# Changing a nanobody against an antibiotic biosynthesis monooxygenase

The target, an antibiotic biosynthesis monooxygenase from Rhodobacterales: MTLTILAQITAIPGKEDVLREALHNLIAPTLAEDGCIQYDLHSDNDTPGFFVFYEIWETRELWQAHMKSPHIIANGPATEGAVAHVQINEMTRVP

The starting binder, a nanobody: QVQLVESGGGSVQAGGSLRLSCAASGSTFSLLAFGWFRQAPGKEREGVAALTTWFGSTYYANSVKGRFTVSLDNAKNTVYLQMNSLKPEDTALYYCAAGKTFYGDLSEPENYDYWGQGTQVTVSA

The site combines target helices, including W63, Q64, N75 and T79, with a loop running through V83 into the strand from A84 to I88. All three binder loops (CDR1, CDR2 and CDR3) reach it.

Numbering is sequential along each chain, not by an antibody scheme. Every change is made in the binder, and the residues it touches are the target's. All structures and outcomes here are computed, not measured.

## 1. L32I

L32 in CDR1 rests against target V86 and I88. Relative to the starting design, predicted binding deteriorates with L32I. No reliable pose emerges. Isoleucine branches at the beta carbon, next to the backbone, and that shape may fit poorly here.

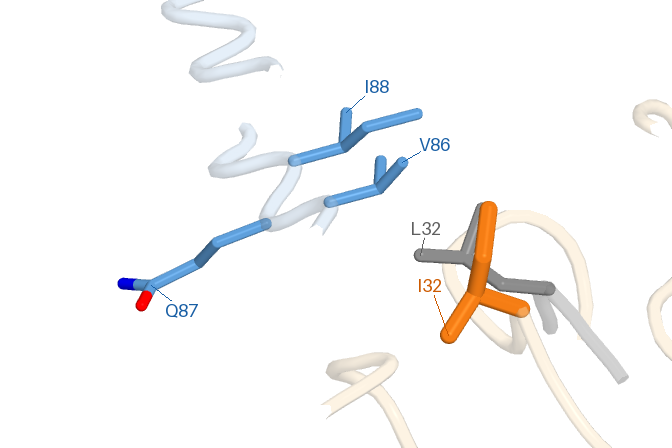
L32I, with the old side chain gray, the new one orange, and target V86, Q87 and I88 blue. Only one of the repeated predictions is pictured each time, with dashes for its possible hydrogen bonds; the text follows the consensus of the predictions, so the two can differ.

## 2. G104A

G104 in CDR3 makes a backbone-to-backbone hydrogen bond with target A84. With G104A, the target is predicted to be held much more tightly, and the change is kept.

The bond survives, and alanine adds packing against A84. The pose shifts, bringing binder F55 onto target L23 among other adjustments. The methyl group probably fills a small gap and may steady the loop.

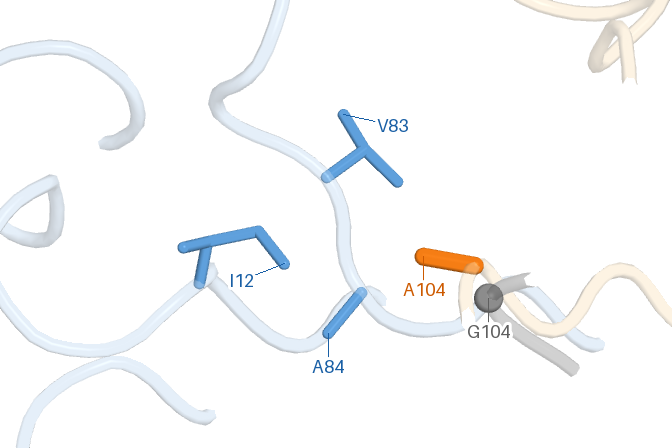
G104A beside target I12, V83 and A84.

## 3. Y59S

Y59 in CDR2 lies against target G81 and hydrogen-bonds to the V83 backbone. Compared with the best design so far, Y59S produces looser computed binding. Serine makes no lasting contact, presumably because it is too short to reach.

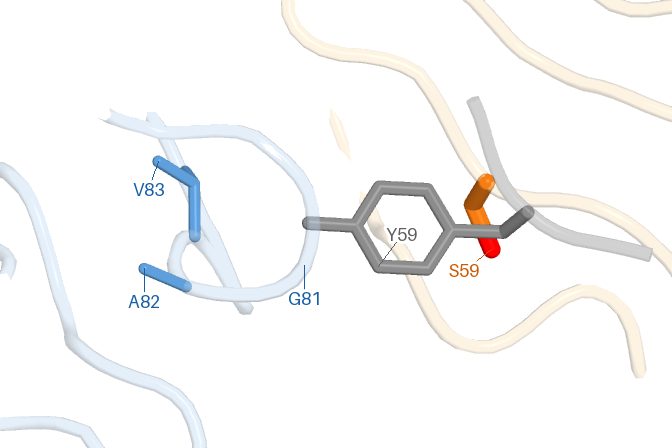
Y59S beside target G81, A82 and V83.

## 4. F102W

F102 in CDR3 packs against target V83, A84 and V86 and shares a backbone hydrogen bond with V86. Think of F102W as a large downgrade to predicted binding. The model cannot place this mutant with confidence; the double ring may be too bulky.

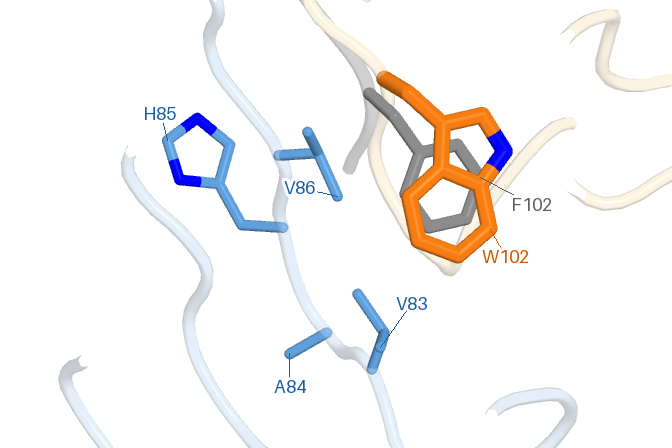
F102W beside target V83 through V86.

## 5. A104Q

Binder A104 touches target A84 and bonds to its backbone. A104Q is a large predicted regression from the best design so far. Glutamine reaches target I12 but gives up both interactions with A84, suggesting that a long side chain dislodges this part of CDR3.

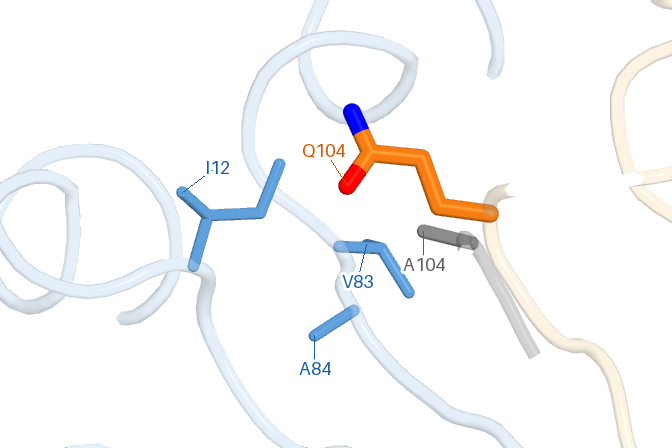
A104Q beside target I12, V83 and A84.

## 6. Y103F

Y103 in CDR3 leans on target H85. With Y103F, predicted binding stays about the same, and tyrosine is retained. Phenylalanine makes the same contact, so the hydroxyl appears dispensable.

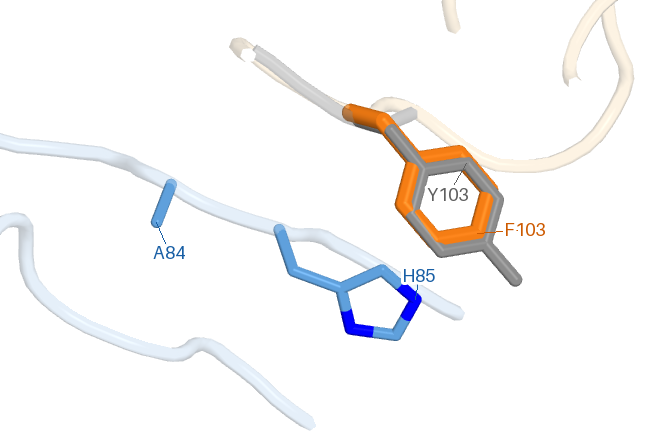
Y103F beside target A84 and H85.

## 7. S57Y

S57 in CDR2 hydrogen-bonds to target T79, including its backbone. Should S57Y be adopted, the target is expected to be held much more weakly.

Tyrosine bonds to target N75 and packs against G76, T79 and V83, but the T79 bonds go, and binder F102 leaves target A84. Despite its new contacts, the ring probably crowds this spot.

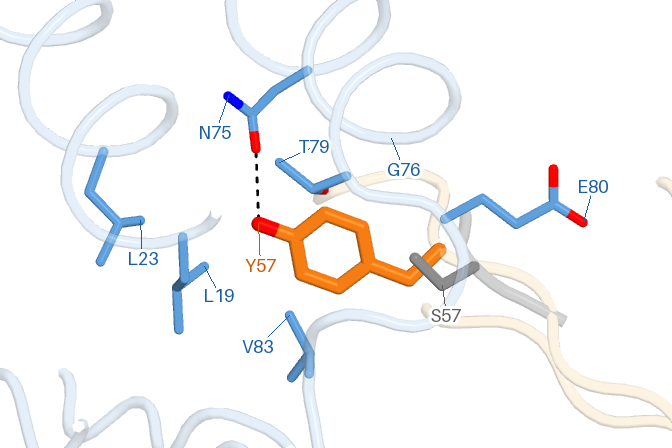
S57Y beside target N75, G76, T79 and V83.

## 8. F102M

Binder F102 covers target V83, A84 and V86. Against the best design so far, F102M produces far looser modelled binding. Methionine keeps only the packing and backbone bond with V86, and binder S57 loses its bonds to target T79. A flexible chain seems a poor substitute for a flat ring.

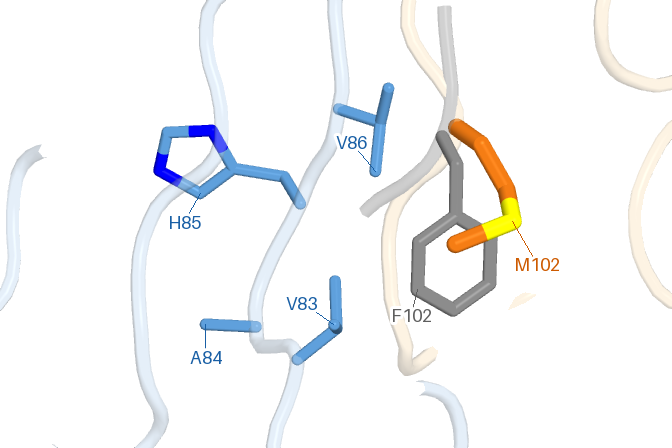
F102M beside target V83 through V86.

## 9. T58H and F102Y

T58 in CDR2 grazes target E80, while binder F102 sits on V83, A84 and V86. Think of T58H with F102Y as a major downgrade to predicted binding.

Histidine finds no stable partner. Tyrosine keeps the old contacts and adds target H85, but binder L32 loses target Q87 and I88, and binder F55 loses L23. Those losses may matter, though neither change can be blamed alone.

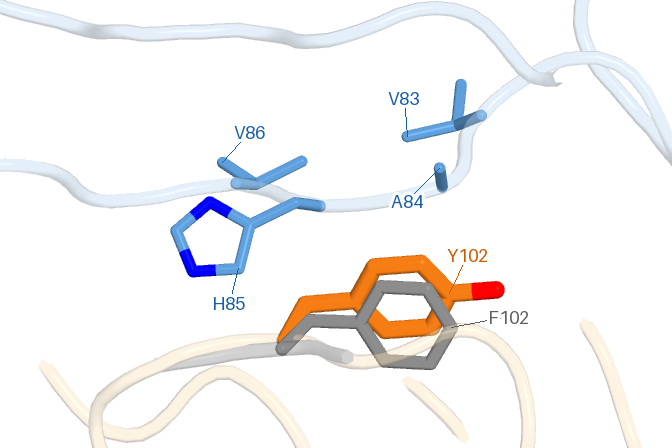
F102Y beside target V83 through V86.

## 10. S57G and T101E

Binder S57 bonds to target T79, and T101 in CDR3 rests on target H85. Together, S57G and T101E are a predicted improvement on the best design so far, and both are carried forward.

Glycine only brushes target G76, while glutamate hydrogen-bonds to H85 and packs against Q87. Either the longer polar reach at 101 or the extra room at 57 could be responsible.

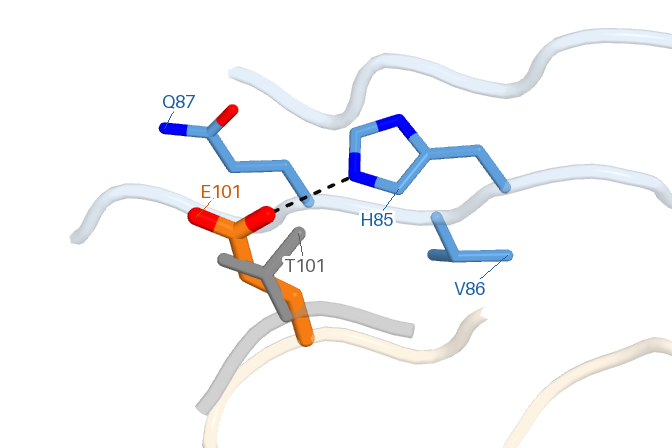
T101E beside target H85, V86 and Q87.

## 11. E101F and F102W

Binder E101 engages target H85 and Q87, and F102 now packs against V83 and V86. With E101F and F102W, predicted binding deteriorates sharply. No dependable pose is found. F102W did the same alone, so this says little about E101F.

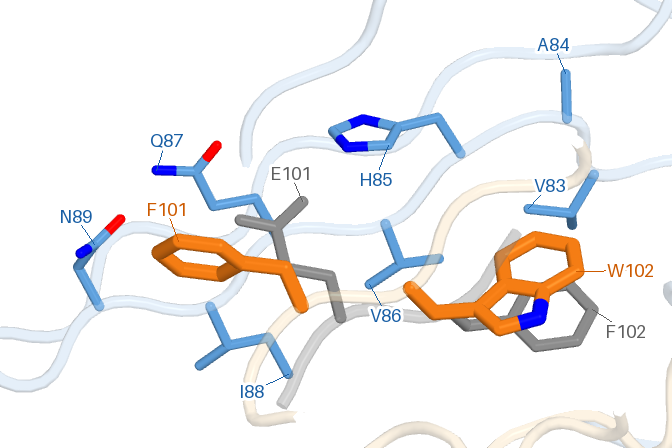
E101F and F102W beside target V83 through N89.

## 12. Y103K

Binder Y103 lies against target H85. With Y103K, the target is predicted to be held more weakly. Lysine still touches H85, but binder Y59 loses target G81 and V83, and binder L32 loses Q87. Since phenylalanine was tolerated, a ring probably supports this arrangement better than a flexible, charged chain.

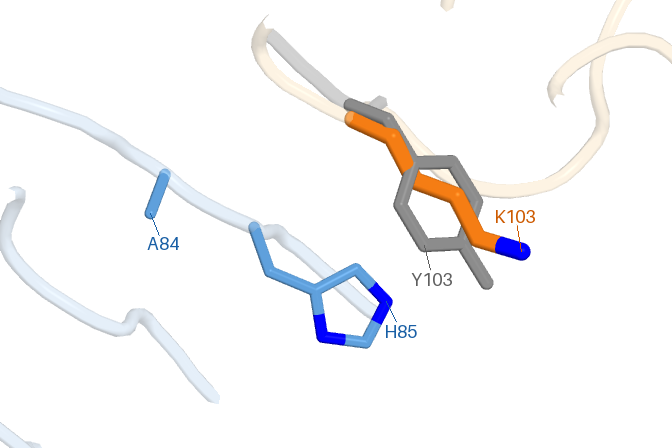
Y103K beside target A84 and H85.

## 13. G56Y and F102Y

The backbone of G56 in CDR2 bonds to target T79, and binder F102 covers V83 and V86. Combining G56Y and F102Y produces roughly equivalent predicted binding, and neither is kept.

The pose shifts. Y56 has no consistent contact and binder Y59 loses its partners, while Y102 adds target H85. Gains and losses may cancel. Tyrosine at 102 seems tolerable in at least this setting.

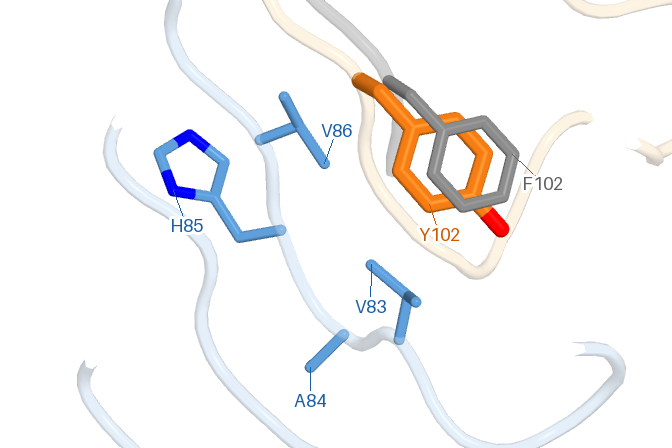
F102Y beside target V83 through V86.

## 14. L32V and G57L

Binder L32 spans target V86, Q87 and I88, while G57 just reaches G76. Think of L32V with G57L as a large downgrade to computed binding.

In a shifted pose, valine has no steady contact, leucine meets target E80, and binder Y59 disengages. The effects cannot be separated, but they echo the results with beta-branching at 32 and bulk at 57.

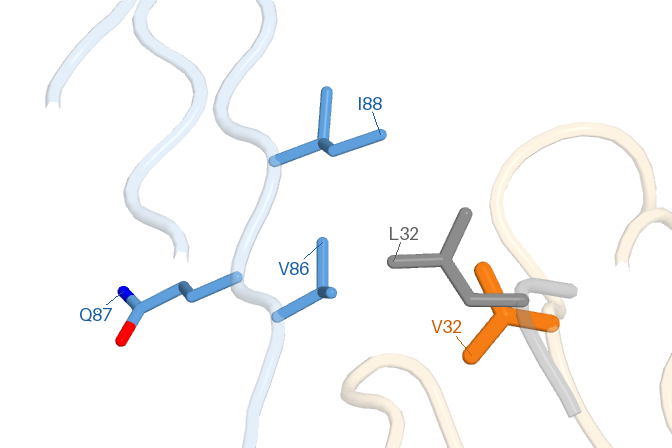
L32V beside target V86, Q87 and I88.

## 15. F55N

F55 in CDR2 now packs against target I9 and V86. F55N is a predicted improvement on the best design so far and is adopted.

Asparagine hydrogen-bonds to target N75 and T79, packs against N75 and G76, and makes a backbone bond with G76. Binder W54 trades target M67 for L23. A small amide apparently suits these polar helix residues well enough to repay the lost hydrophobic packing.

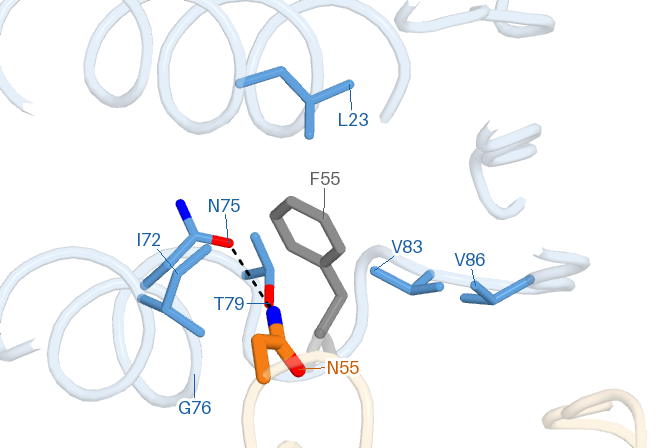
F55N beside target N75, G76, T79 and V86.

## 16. F102H and A104Y

Binder F102 sits on target V83 and V86, and A104 on A84. Should F102H and A104Y be adopted, the target is expected to be held far more weakly.

Both positions keep their contacts, and tyrosine adds target I12. However, binder W54 loses target L23, N55 its bond to N75, and Y59 its packing on G81. Bulk at 104 or polarity at 102 may be unsettling CDR2.

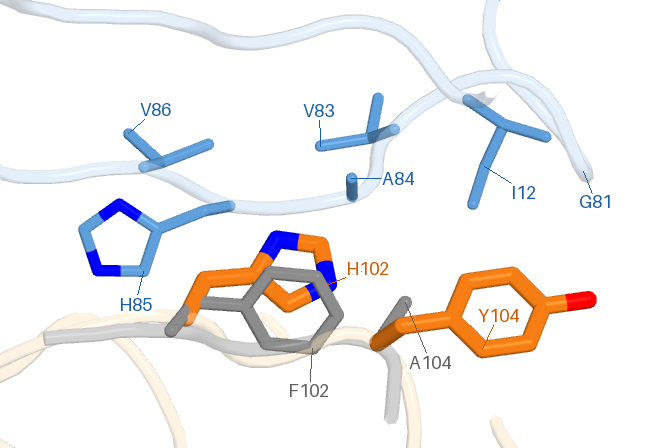
F102H and A104Y beside target I12 and V83 through V86.

## 17. L32Q

Binder L32 touches target V86, Q87 and I88. With L32Q, predicted binding is essentially unchanged, so leucine stays. Glutamine loses V86 but keeps the other contacts and bonds to the I88 backbone, perhaps an even trade. Like leucine, it is unbranched at the beta carbon.

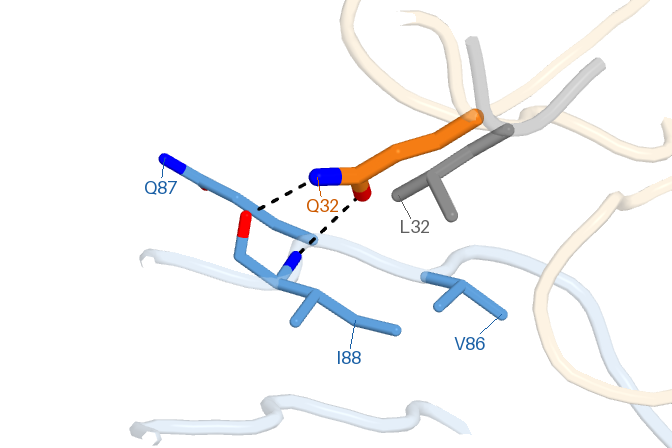
L32Q beside target V86, Q87 and I88.

## 18. W54E and F102V

W54 in CDR2 packs against target I9, L23 and V86, and binder F102 against V83 and V86. Together, W54E and F102V produce much looser predicted binding. No convincing pose results. Putting a charge among hydrophobic residues and removing the ring at 102 are both plausible causes.

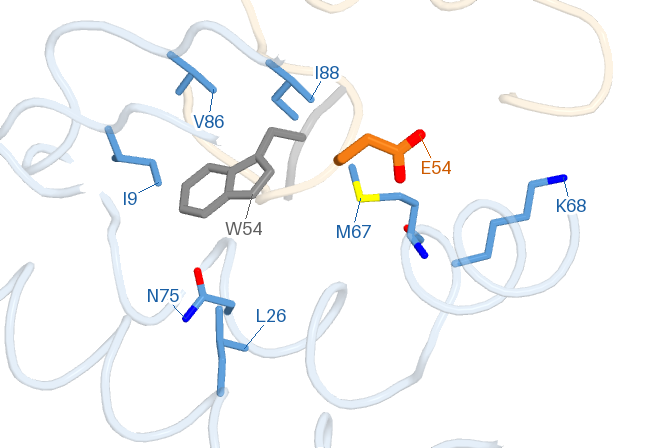
W54E, laid onto the earlier design's pose, with target I9, L26, M67, V86 and I88.

## What this target wants from a binder

The best design is mutant 15, carrying F55N, S57G, T101E and G104A. It has a confidently modelled interface and far better predicted binding than the start.

Its sequence: QVQLVESGGGSVQAGGSLRLSCAASGSTFSLLAFGWFRQAPGKEREGVAALTTWNGGTYYANSVKGRFTVSLDNAKNTVYLQMNSLKPEDTALYYCAAGKEFYADLSEPENYDYWGQGTQVTVSA

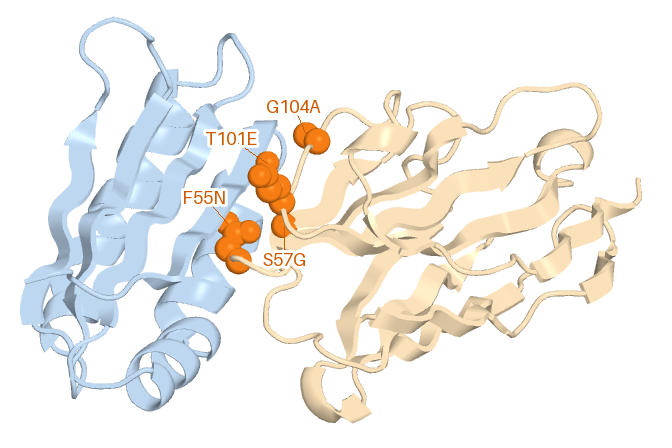
The final complex, with the target pale blue, the binder pale orange, and side chains that differ from the start as orange spheres.

In CDR3, the predictions favor backbone bonds from binder 102 and 104 to target V86 and A84. They favor phenylalanine at 102, alanine at 104, and an aromatic ring at 103 against target H85. Glutamate at 101 suits target H85 and Q87, though its gain is shared with S57G.

In CDR2, they favor asparagine at 55 for target N75, G76 and T79, a small residue at 57, and tyrosine at 59 to reach G81 and V83. Binder W54 covers the hydrophobic target residues I9, L23 and V86, but was never changed alone. In CDR1, leucine or glutamine serves at 32, and the untested F29 rests on target R60, W63 and Q64.

The predictions argue against beta-branching at 32, bulk at 57 or 104, serine at 59, tryptophan or methionine at 102, and lysine at 103. Extra contacts from a larger side chain often come at the expense of neighboring ones.